# Minibinder mutations against Culex quinquefasciatus putative salivary odorant binding protein 1

Target sequence: MKFLAATLLIFTVSSQIFDASGADQKPYDKQHWERTNQLCSRLLRTPQEARDLISQKKFDDDANEAMHCVIRCTGIVSGTYDGERGTVMEMMEVQAQGKTGFAEYRSAAEDCYGGFGPEDYGDDWCKKSYLYFKCDWKAWVQHVKKVE

Starting binder, 93 residues: MTFKEMVERLIEIMEEERDNPEEVNDAFYLFVAMATSSSDPNSLDNGAKGAGAEEKAEILEKAGLTVESLKEVLNNGTVEEKLEAARKFLEAI

The site on this mosquito protein was largely helical. It combined the target's hydrophobic L39, L43, C73, I76 and V77 with basic R35, R42, R45 and R72 and acidic E65, D123 and D124. The binder met it mainly through helices 1 and 2 and the loop after them.

All structures and effects on binding were computed, and none was tested experimentally. Each round mutated the incumbent, the best design so far. Mutations always refer to the binder.

## Round 1: E16D, D26Y, K71N

Binder E16 and D26 formed salt bridges with target R42 and R35, respectively, while K71 in helix 4 rested on target I17. Under these mutations, predicted binding was essentially unaffected, and the incumbent stayed.

The shorter D16 kept its bridge, Y26 lay against target H32 and R35, and N71 lost steady contact. Aromatic packing may have offset the missing charge pair.

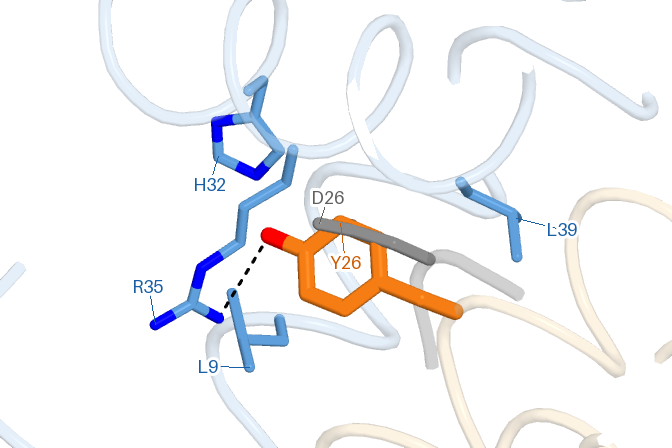
D26Y near target H32, R35 and L39, with the old side chain gray, the new one orange and target residues blue. The close-ups each come from a single predicted structure, whose polar contacts are dashed; the discussion ignores those that don't recur across predictions.

## Round 2: T36S

Binder T36 in helix 2 only grazed target I17. Once T36S was introduced, the modelled binder became neither tighter nor weaker, and the mutation was dropped.

Serine grazed the same residue, suggesting that threonine's methyl group contributed little.

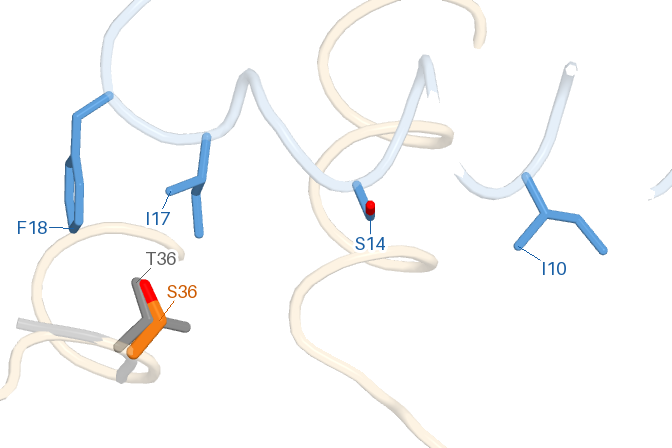
T36S near target I17 and F18.

## Round 3: E17D, P41V, L44I

Binder E17 in helix 1 paired with target R42. In the loop, P41 sat against target W125 and L44 against target C73. The computed outcome was a complex of about unchanged stability, so none was kept.

D17 retained the salt bridge and I44 the C73 contact. V41 added packing on target G83 and E84 and a backbone hydrogen bond to R72, but losses elsewhere, including binder S38's hydrogen bond to E84, may have cancelled these gains.

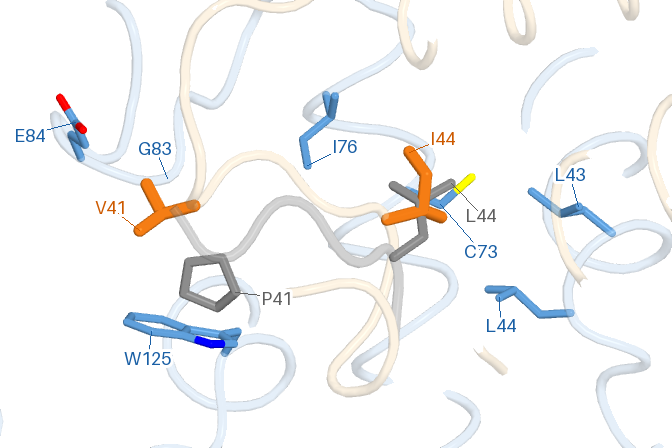
L44I and P41V near target C73, G83, E84 and W125.

## Round 4: R9Y

Binder R9 in helix 1 hydrogen-bonded to the backbone of target R42 and L43 and leaned on L43 and R45, despite sharing R45's charge. In silico, R9Y lowered affinity, and it was discarded.

Tyrosine preserved the packing but lost the hydrogen bonds. Arginine's ability to reach backbone carbonyls probably outweighed the nearby repulsion.

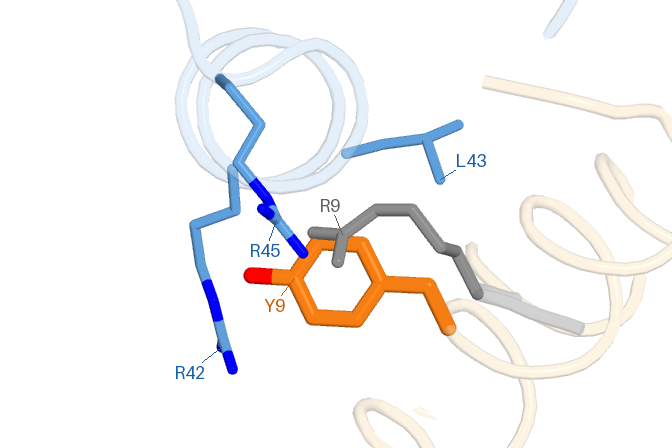
R9Y beside target R42, L43 and R45.

## Round 5: A33L, L44I, D45S

Binder A33 in helix 2 touched target F18. In the loop, L44 rested on target C73, and D45 brushed target L44, C69 and C126. Under this combination, predicted binding was better, and it became the incumbent.

L33 now met target I76, I44 contacted both C73 and I76, and S45 settled against C69. Fuller hydrophobic coverage and removal of a charge beside nonpolar residues were plausible causes. No mutation could be credited individually, and L44I had brought no evident gain with its round 3 partners.

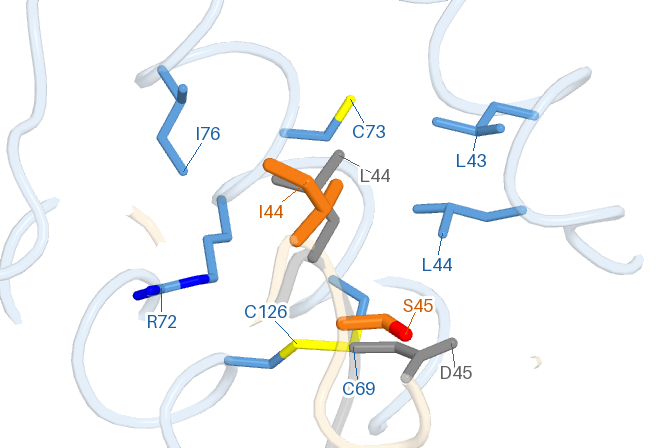
L44I and D45S near target C69, C73 and I76.

## Round 6: L33D, N42V, N46L

Binder L33 lay on target I76, and loop residue N42 skimmed target R72 and W125. Binder N46 hydrogen-bonded to target E65 and D124 and to the backbone of W125 and C126. With all three introduced, the design became a weaker binder in the model and was set aside.

L46 merely packed against E65, V42 still skimmed R72, and D33 placed a charge against I76. Losing asparagine's hydrogen bonds and crowding a carboxylate onto a nonpolar surface could each have hurt.

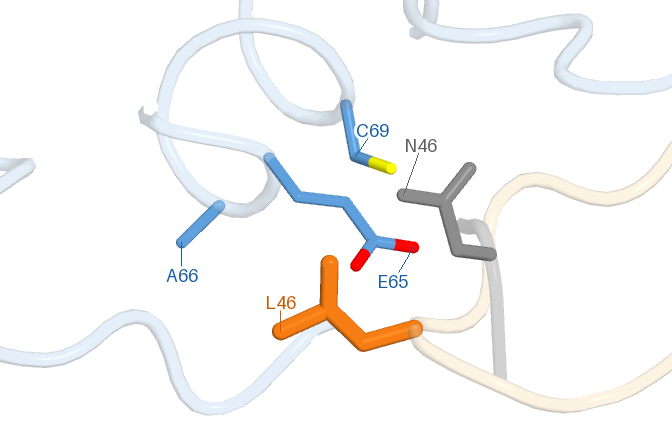
N46L near target E65, A66 and C69, with the old binder superimposed on the new pose.

## Round 7: A27L

Binder A27 in helix 2 made only slight contact with target L39. The mutation left the modelled complex about as stable as before and was not retained.

Leucine reached L39, but binder I13 lost its contact there, so packing appeared to be redistributed rather than increased.

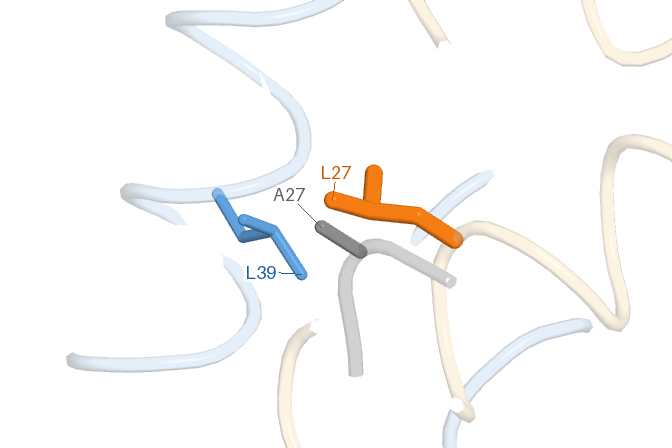
A27L beside target L39.

## Round 8: L74Q

Binder L74 in helix 4 rested against target S21. In silico, L74Q did not appreciably alter affinity, and the incumbent stood.

Glutamine made no lasting contact, which suggested that this peripheral interaction was dispensable.

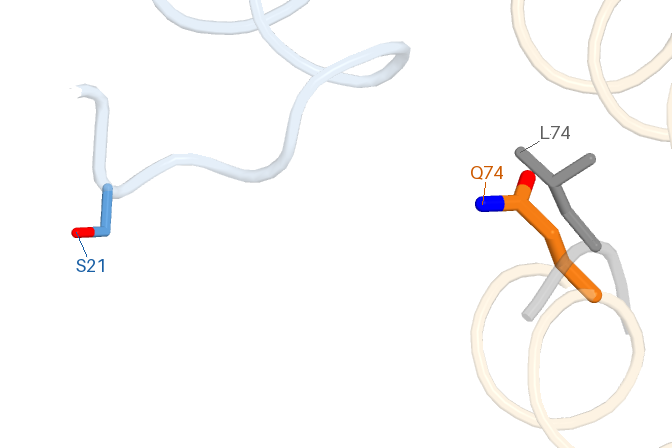
L74Q beside target S21.

## Round 9: M6T, I13Y, I44E

In helix 1, binder M6 touched target L43, and I13 nestled against target L39, R42 and L43. Loop residue I44 covered target C73 and I76. Under these mutations, predicted binding was far worse, and all were rejected.

The binder shifted position. T6 lost contact and E44 only brushed target R72, although Y13 kept its neighbors and added a hydrogen bond to R42. Stripping hydrophobic contacts from separate parts of the interface probably contributed, and tyrosine's bulk may have too.

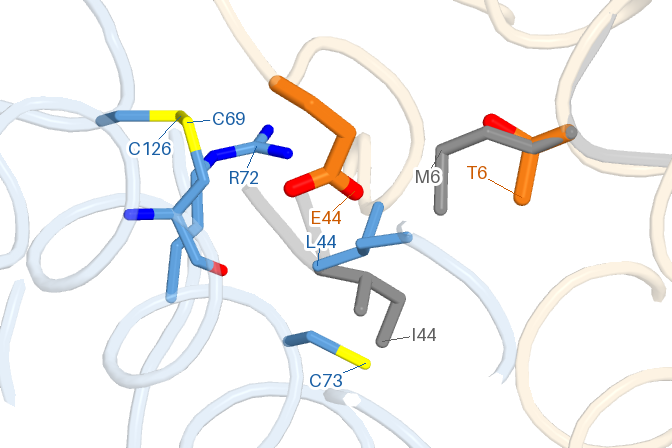
I44E and M6T with target L44, C69, R72 and C73, and the old binder superimposed on the new pose.

## Round 10: M1H

Binder M1, at the N terminus, lay against target L43. Once M1H was introduced, the binder was predicted to be neither tighter nor weaker, so methionine remained.

Histidine packed against target L44 and hydrogen-bonded to its backbone, apparently an even trade at a chain end.

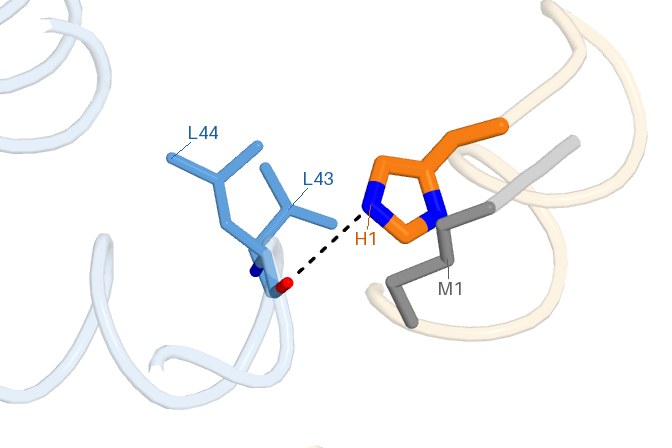
M1H near target L43 and L44.

## Round 11: L30S, S39N, N75Q

Binder L30 in helix 2 spanned target L43 and V77. Loop residue S39 had no consistent partner, and N75 in helix 4 grazed target S21 and G22. The predicted outcome was a destabilized complex, and the incumbent was retained.

S30 scarcely reached target L39 and V77, N39 brushed target D82, and Q75 hydrogen-bonded to target D24. Losing leucine's central packing was the likeliest cost, though it was not tested alone.

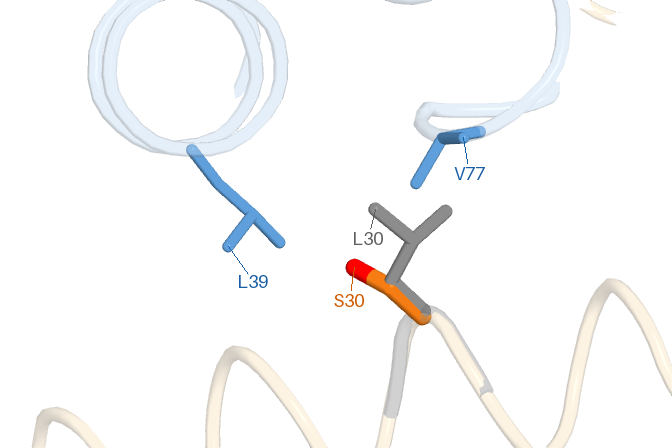
L30S near target L39 and V77, with the old binder superimposed on the new pose.

## Round 12: E22I

Binder E22 in helix 2 both packed against target R35 and formed a salt bridge with it. In silico, E22I raised affinity, and this design became the incumbent.

Isoleucine kept the packing without the bridge, while binder E12 gained a bridge to target R45. Since binder D26 already paired with R35, a nonpolar neighbor for arginine's aliphatic stem may have been more useful than another acid.

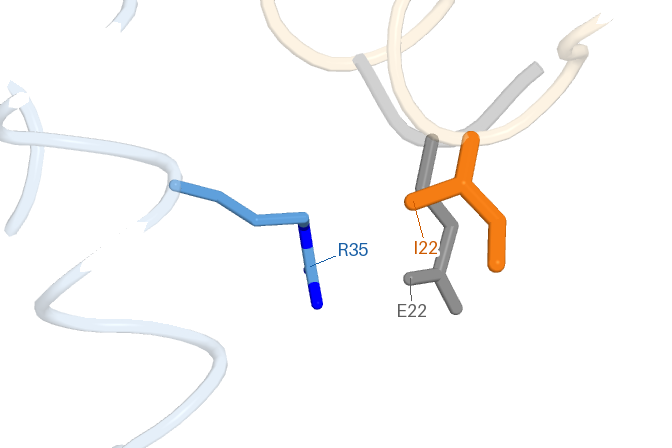
E22I beside target R35.

## Round 13: P41V

Binder P41 had no stable target contact in this incumbent. Under P41V, computed binding was essentially unaffected, and proline stayed.

Valine found no partner either, so the contacts it made in round 3 seemed to depend on the surrounding sequence.

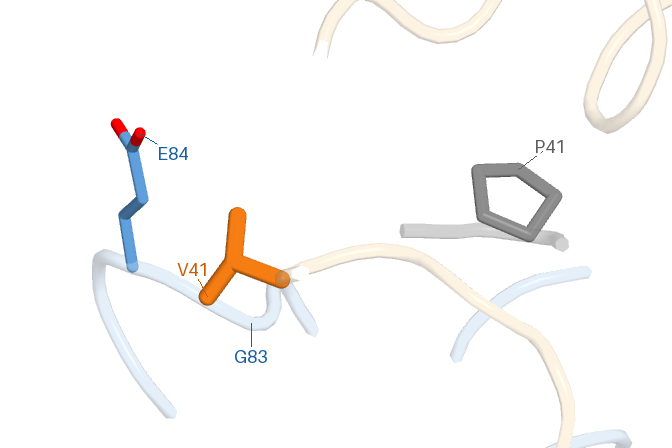
P41V near target G83 and E84, with the old binder superimposed on the new pose.

## Round 14: A53Q

Binder A53 in helix 3 did not consistently touch the target. With A53Q introduced, the modelled binder was neither tighter nor weaker, and alanine was kept.

The longer glutamine also failed to engage, as might be expected outside the interface.

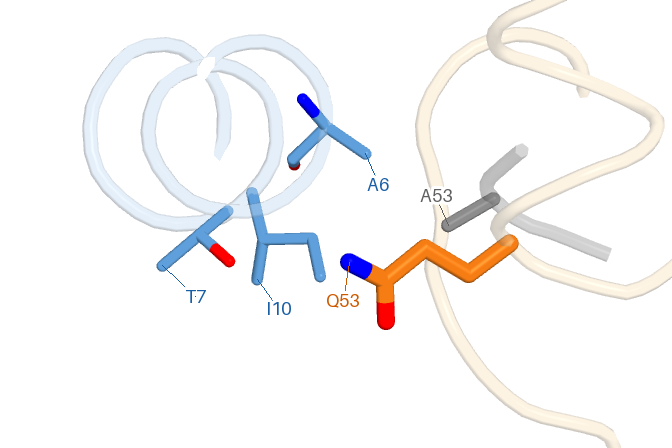
A53Q with target A6, T7 and I10.

## Round 15: E16W, E23A, D26L

Binder E16 and D26 formed salt bridges with target R42 and R35, respectively, and E23 in helix 2 grazed R35. The mutations left predicted complex stability about unchanged and were not carried forward.

W16 lay against R42, L26 against target R35 and L39, and A23 lost contact. As in round 1, packing seemed able to substitute for charge pairing beside these arginines.

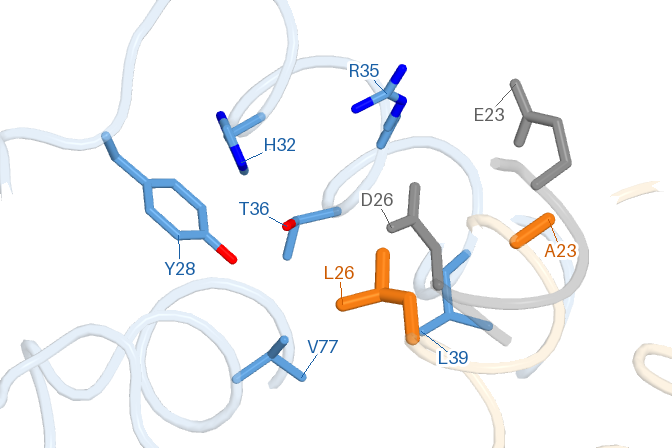
D26L and E23A near target H32, R35 and L39.

## Round 16: K49E

Binder loop residue K49 hydrogen-bonded to the backbone of target D123 and rested on target W125. In silico, K49E had no clear effect on affinity, and the incumbent remained.

Glutamate lost both interactions. The contacts did not explain why this cost so little.

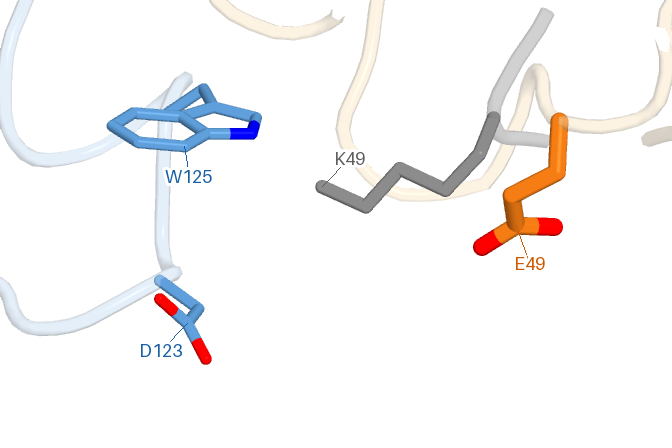
K49E near target D123 and W125.

## Final design

The best design came from round 12 and carried E22I, A33L, L44I and D45S. Its predicted binding was far better than the starting binder's, and its interface was modelled with confidence.

Final sequence: MTFKEMVERLIEIMEEERDNPIEVNDAFYLFVLMATSSSDPNSISNGAKGAGAEEKAEILEKAGLTVESLKEVLNNGTVEEKLEAARKFLEAI

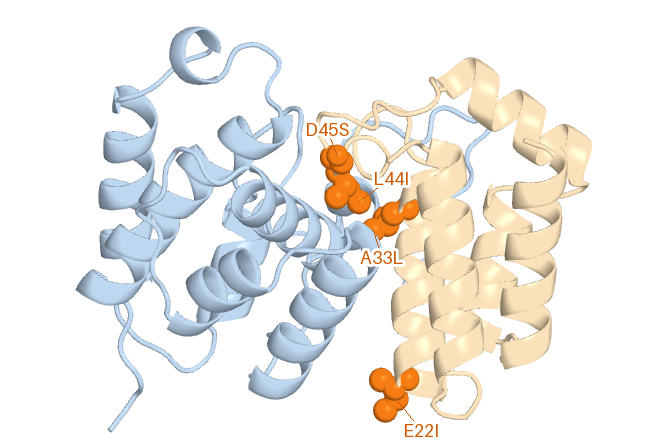
The final complex, with the target pale blue, the binder pale orange and side chains differing from the start as orange spheres.

## What the target wants from a binder

The predictions favored hydrophobic coverage of target L39, L43, C73 and V77, supplied by binder M6, L10, I13, Y29, L30 and I44. L33 and S45 arrived with I44 in a favorable combination, although neither held a steady contact in the final model.

Among polar residues, they favored R9 for reaching the target backbone at R42, and probably N46 for its hydrogen bonds around target E65 and D124 to C126. Binder acids at 12, 16, 17 and 26 complemented the target's arginines, but 16 and 26 tolerated bulky uncharged replacements in combination, and 22 did better as isoleucine. Mutations at binder positions 1, 27, 36, 41, 49, 53 and 74 made little difference.

The models argued against tyrosine at binder position 9. With less certainty, because these mutations came in groups, they also disfavored small polar residues at 6 and 30, acids at 33 and 44, tyrosine at 13 and leucine at 46.